# Designing a minibinder for acetyltransferase PA3944

The target is PA3944, an acetyltransferase from Pseudomonas aeruginosa. Its site spans helices, strands and loops, mixing nonpolar and charged side chains. The binder has 63 residues and three helices.

Target sequence: MNANLPPSAISELHGPRLLLRAWRDSDREAFAEMCADPQVMEFFPSVLDRAQSDALVDRVQAHFAERGYGPWALELPGEAAFIGFTGLFDVTMDVHFAPTVEIGWRLAPAYWGRGLAREAAETALDFAFERLRLPEVVAFTTPPNRRSWGLMERLGMRRDPAEDFDHPLLAADHPMRRHILYRVDAARWAER

Starting binder: MKRYYSLEAFFAVLSQLDAEEFEELYEEFKEEVADEISEMSPVELWDEFYDYALEYLKENYGR

All structures and outcomes here are computed, not measured in experiments. Each mutant is made from the baseline, the best binder so far, and compared with it.

## The first helix and its surroundings

Problem: Binder Phe11, nestled among target Met41, Phe44, Leu48, Leu56, Phe85 and Arg106, becomes Met. Does the mutant hold on more tightly?

Solution: Seemingly not; its predicted grip loosens, so the baseline stays. Met loses target Leu48 and Phe85, perhaps leaving the pocket underfilled.

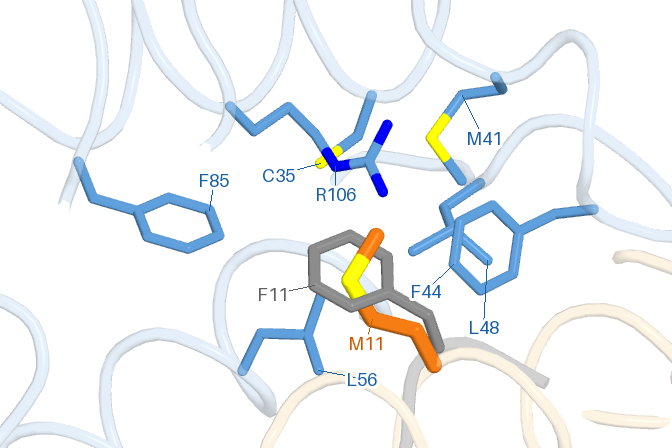
Phe11 (gray) to Met (orange), with target residues including Leu48 and Phe85 in blue. Each close-up shows one of several predicted models, with close polar atoms joined by dashes; a bond that most other predictions lack is treated as absent in the text.

Problem: Binder Ala12 touches target Leu170. Does the Ala12 to Ile mutant bind more tightly than the baseline?

Solution: Yes, predicted binding is tighter, and Ile12 is kept. It also reaches target Phe44 and His167, so the larger nonpolar side chain probably fills spare room.

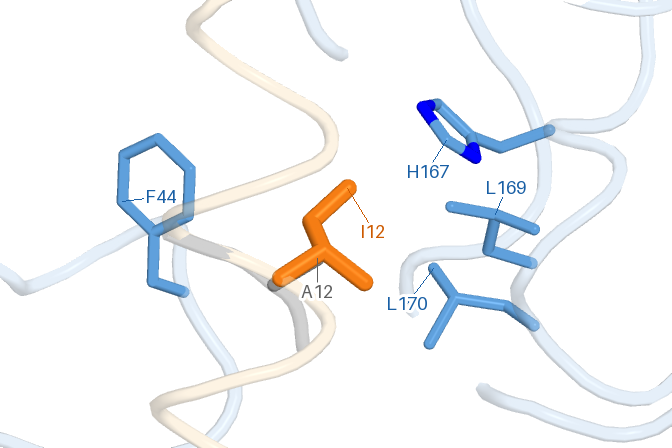
Ala12 to Ile, beside target Phe44, His167 and Leu170.

Problem: Binder Glu8 touches target Phe44 and Phe140 and hydrogen-bonds to His179. Binder Val43 meets target Ala62 and Glu66, and Asp47 forms a salt bridge with target Arg59. Could Glu8 to Met, Val43 to Ser and Asp47 to Asn tighten the hold?

Solution: No, the modelled hold is looser. Met8 loses the hydrogen bond, while Ser43 and Asn47 hydrogen-bond to target Glu66 and Arg59, respectively. The missing salt bridge may matter, but no mutation is isolated.

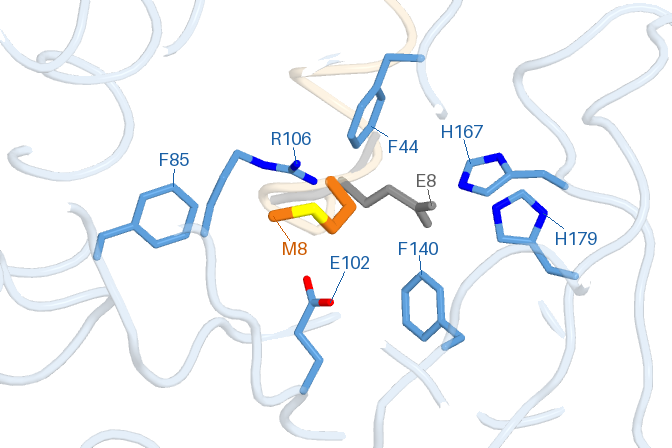
Glu8 to Met, near target Phe44, Phe140 and His179.

## The N-terminal loop and the helical faces

Problem: Binder Tyr4 touches target Leu169, Ala9 grazes target Met93, His167 and Leu169, and Phe10 meets target Arg59 and Phe89. Is combining Tyr4 to Arg, Ala9 to Glu and Phe10 to Met an upgrade?

Solution: Yes, a large predicted upgrade, and all three are kept. Arg4 forms a salt bridge with target Glu66, Glu9 rests against target Met93 and Leu169, and Met10 against target Leu56 and Arg59. The charge pair plausibly helps, though the credit cannot be divided.

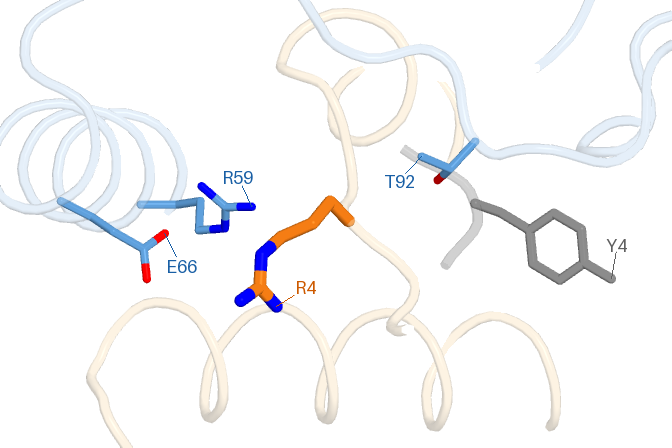
Tyr4 to Arg, near target Glu66 and Thr92, with the old binder overlaid on the new pose.

Problem: Binder Arg3 hydrogen-bonds to target Thr92, Glu9 touches target Met93 and Leu169, and Trp46 covers target Ala55, Asp58 and Arg59. Do Arg3 to Leu, Glu9 to Phe and Trp46 to Gln make a stronger binder or a weaker one?

Solution: A far weaker one, by prediction. Leu3 meets target Arg59, His63 and Glu66, but Phe9 loses target Met93 and Gln46 loses target Ala55. Binder Arg4's salt bridge also disappears, and any of these losses could contribute.

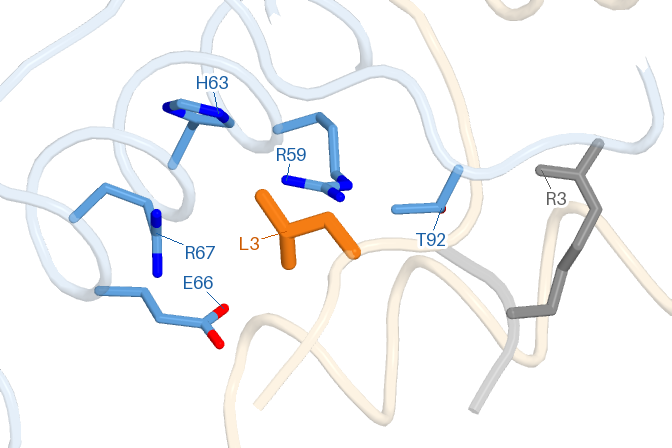
Arg3 to Leu, near target His63, Glu66 and Thr92, with the old binder overlaid on the new pose.

Problem: Binder Glu8 now pairs with target Arg106, Asp18 grazes target Gln52, and Trp46 lies against the target's Arg59 helix. Do Glu8 to Trp, Asp18 to Ser and Trp46 to Arg tighten the grip?

Solution: Seemingly not; the prediction is far worse, with no reliable placement of the binder. Crowding at position 8 or repulsion from target Arg59 might be responsible.

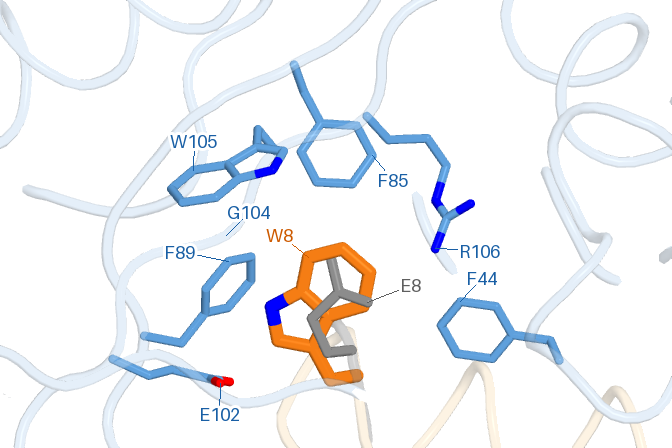
Glu8 to Trp, near target Phe44, Glu102 and Arg106.

Problem: Binder Phe11 now touches target Phe31 and Cys35 besides its original partners. On this baseline, does Phe11 to Met give tighter binding?

Solution: Yes, computed binding is tighter, and Met11 is kept. It touches only target Met41, Phe44, Leu56 and Phe85, so contacts do not explain the gain. This mutation lost earlier, which suggests that its value depends on the surrounding sequence.

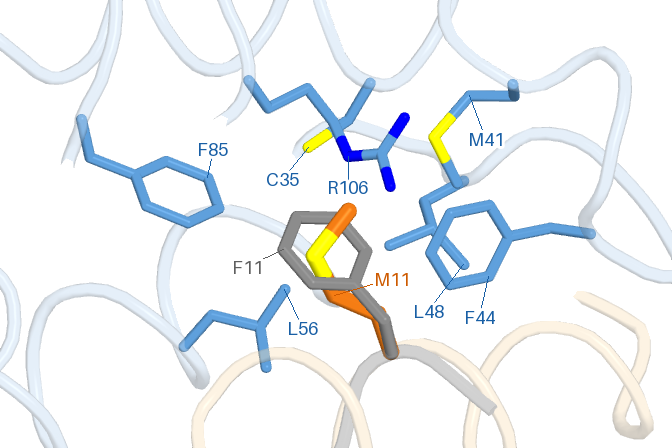
Phe11 to Met, among target Met41, Phe44, Leu56 and Phe85.

## The C-terminus and the second and third helices

Problem: Binder Arg63 hydrogen-bonds to the backbone of target Pro168 and Leu169. Could Arg63 to Phe give a tighter hold?

Solution: No, the predicted hold stays similar, and Arg63 remains. Phe lies against target Leu169, Leu170 and Ala171, perhaps trading hydrogen bonds for equivalent packing.

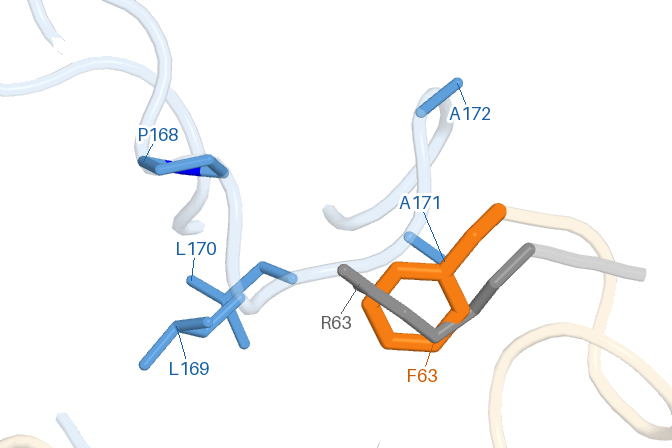
Arg63 to Phe, along target Pro168 through Ala172.

Problem: Binder Asp47 forms a salt bridge with target Arg59. Is Asp47 to Tyr an upgrade?

Solution: No, a large predicted downgrade. Tyr still touches and hydrogen-bonds to that arginine, suggesting that a bulky neutral partner cannot replace a compact negative one.

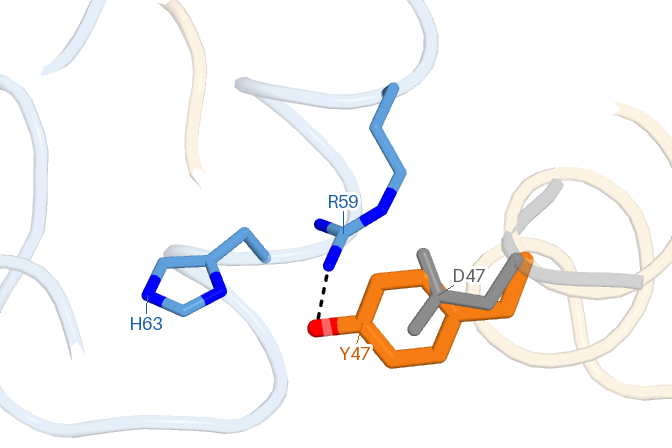
Asp47 to Tyr, beside target Arg59 and His63.

Problem: Binder Ala19 touches target Asp49. Is the Ala19 to Tyr mutant a stronger binder or a weaker one?

Solution: Neither; it is predicted to bind about equally, and Ala19 stays. The ring finds no additional partner, which probably explains the lack of change.

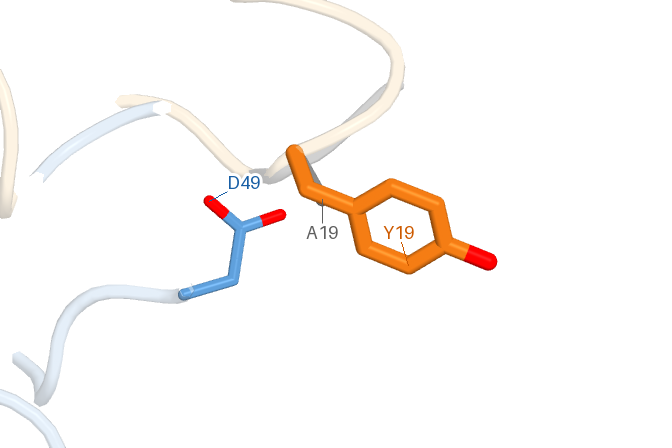
Ala19 to Tyr, beside target Asp49.

Problem: Binder Val43 touches target Arg59, Ala62 and Glu66, Asp47 pairs with that arginine, and Tyr50 grazes target Leu56. With Val43 to Gly, Asp47 to Trp and Tyr50 to Trp, does the mutant hold on more tightly?

Solution: Seemingly not; it fares far worse, with no dependable binding arrangement predicted. Likely causes include the lost charge and glycine's tendency to destabilize helices.

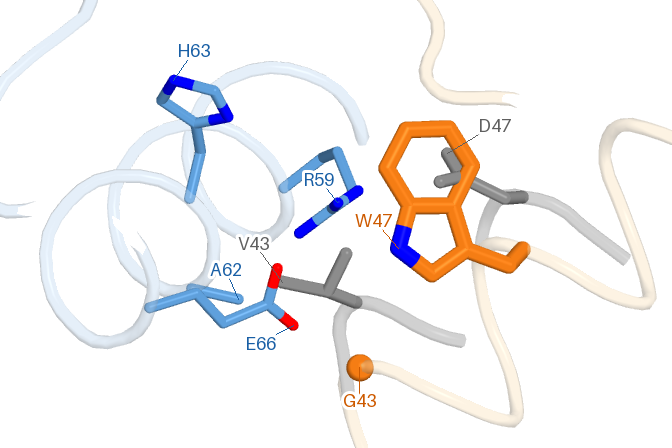
Val43 to Gly and Asp47 to Trp, near target Arg59, Ala62 and Glu66.

## The first and third helices and their flanking loops

Problem: Binder Glu9 touches target Met93 and Leu169, close to the like charge of target Glu102. Does the Glu9 to Tyr mutant bind more tightly than the baseline?

Solution: No; predicted binding is much weaker. Tyr adds target His167 and Pro168, but binder Arg3 loses target Thr92 and Met93. The ring may displace the binder's N-terminal loop.

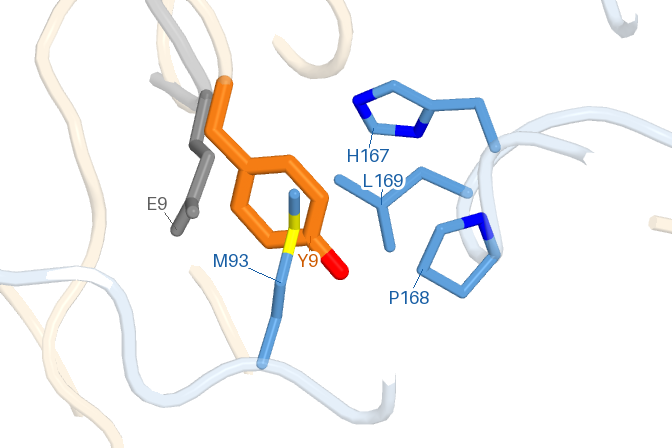
Glu9 to Tyr, near target Met93, His167, Pro168 and Leu169.

Problem: Binder Arg4 pairs with target Glu66, Met11 occupies the pocket by target Met41, and Trp46 covers target Ala55, Asp58 and Arg59. Could Arg4 to Tyr, Met11 to Phe and Trp46 to Phe tighten the hold?

Solution: No, the modelled hold is far looser. Tyr4 exchanges the salt bridge for a hydrogen bond to target Arg67, Phe11 regains its wider contacts, and Phe46 swaps target Ala55 for Ala62. Undoing Met11 probably costs something, as may the lost charge pair.

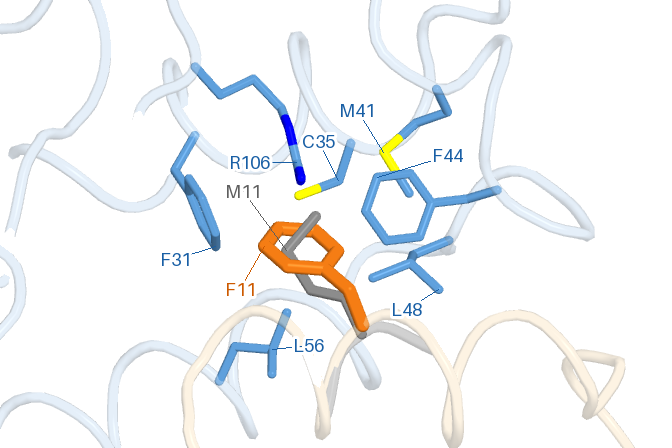
Met11 to Phe, among target Phe31, Cys35, Met41 and Phe44.

Problem: Binder Ser6 touches target Phe89, Asp47 pairs with target Arg59, and Arg63 hydrogen-bonds to target Pro168 and Leu169. Is combining Ser6 to Tyr, Asp47 to Trp and Arg63 to Met an upgrade?

Solution: No, a large predicted downgrade, leaving the binder's position uncertain. Losing Asp47 is a plausible cause, since every mutant replacing it fares worse, but the other mutations may contribute.

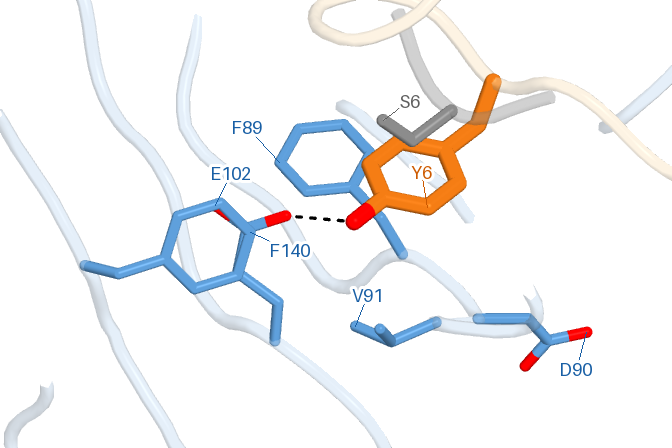
Ser6 to Tyr, near target Phe89, Val91 and Glu102.

Problem: Binder Val43 rests against target Arg59, Ala62 and Glu66. Does Val43 to Ala make a stronger binder or a weaker one?

Solution: A weaker one, by prediction. Ala only skims those residues and is probably too short to pack well against their helix.

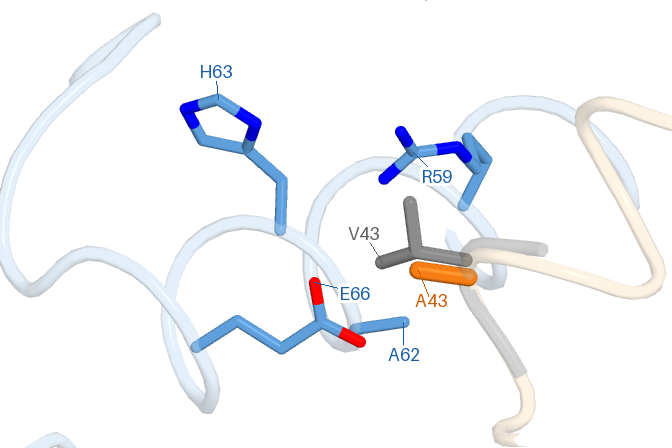
Val43 to Ala, facing target Arg59, Ala62 and Glu66.

Problem: Binder Ile12 touches target Phe44, His167, Leu169 and Leu170. Does the Ile12 to Ala mutant hold on more tightly?

Solution: Seemingly not; its predicted grip loosens. Ala retains only target Phe44, supporting the idea that this position needs bulk to reach the target's Leu170 loop.

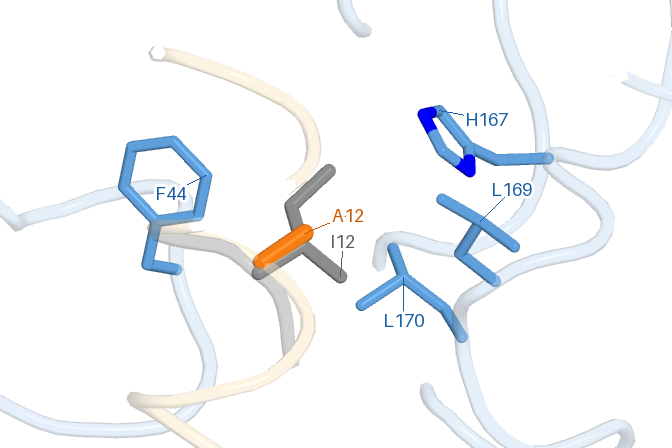
Ile12 to Ala, beside target Phe44, His167, Leu169 and Leu170.

## The whole interface

The best design, predicted to be far better than the start, carries Tyr4 to Arg, Ala9 to Glu, Phe10 to Met, Phe11 to Met and Ala12 to Ile.

Final binder: MKRRYSLEEMMIVLSQLDAEEFEELYEEFKEEVADEISEMSPVELWDEFYDYALEYLKENYGR

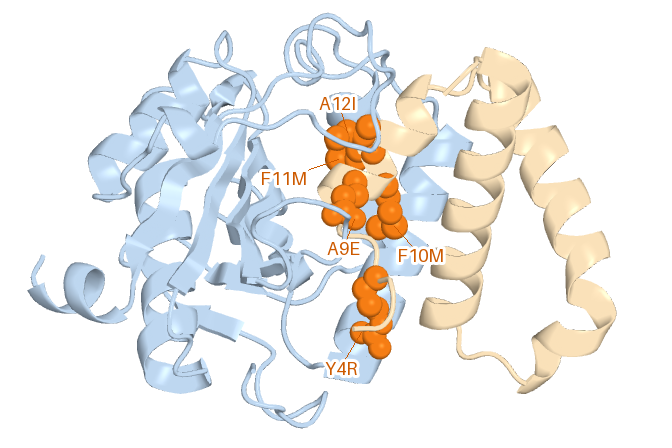
The final complex, with the target pale blue, the binder pale orange and the changed side chains as orange spheres.

The predictions favor a first helix that presents nonpolar side chains, with Ile12 spanning target Phe44 and the Leu170 loop, and Met11 in the pocket by target Met41. Met11 is preferred over Phe only on the baseline carrying the other four mutations. Binder Arg4, Glu9 and Met10 are favored as a set, with Arg4 opposite target Glu66.

On the third helix, they favor a negative Asp47 facing target Arg59 and a branched Val43 against target Ala62. Binder Trp46 also seems worth keeping, though it is never changed alone. Aromatic rings at binder positions 19 and 63 bring no predicted gain. The changes to avoid are shrinking positions 12 or 43, placing a ring at position 9, and replacing Asp47 with a neutral residue.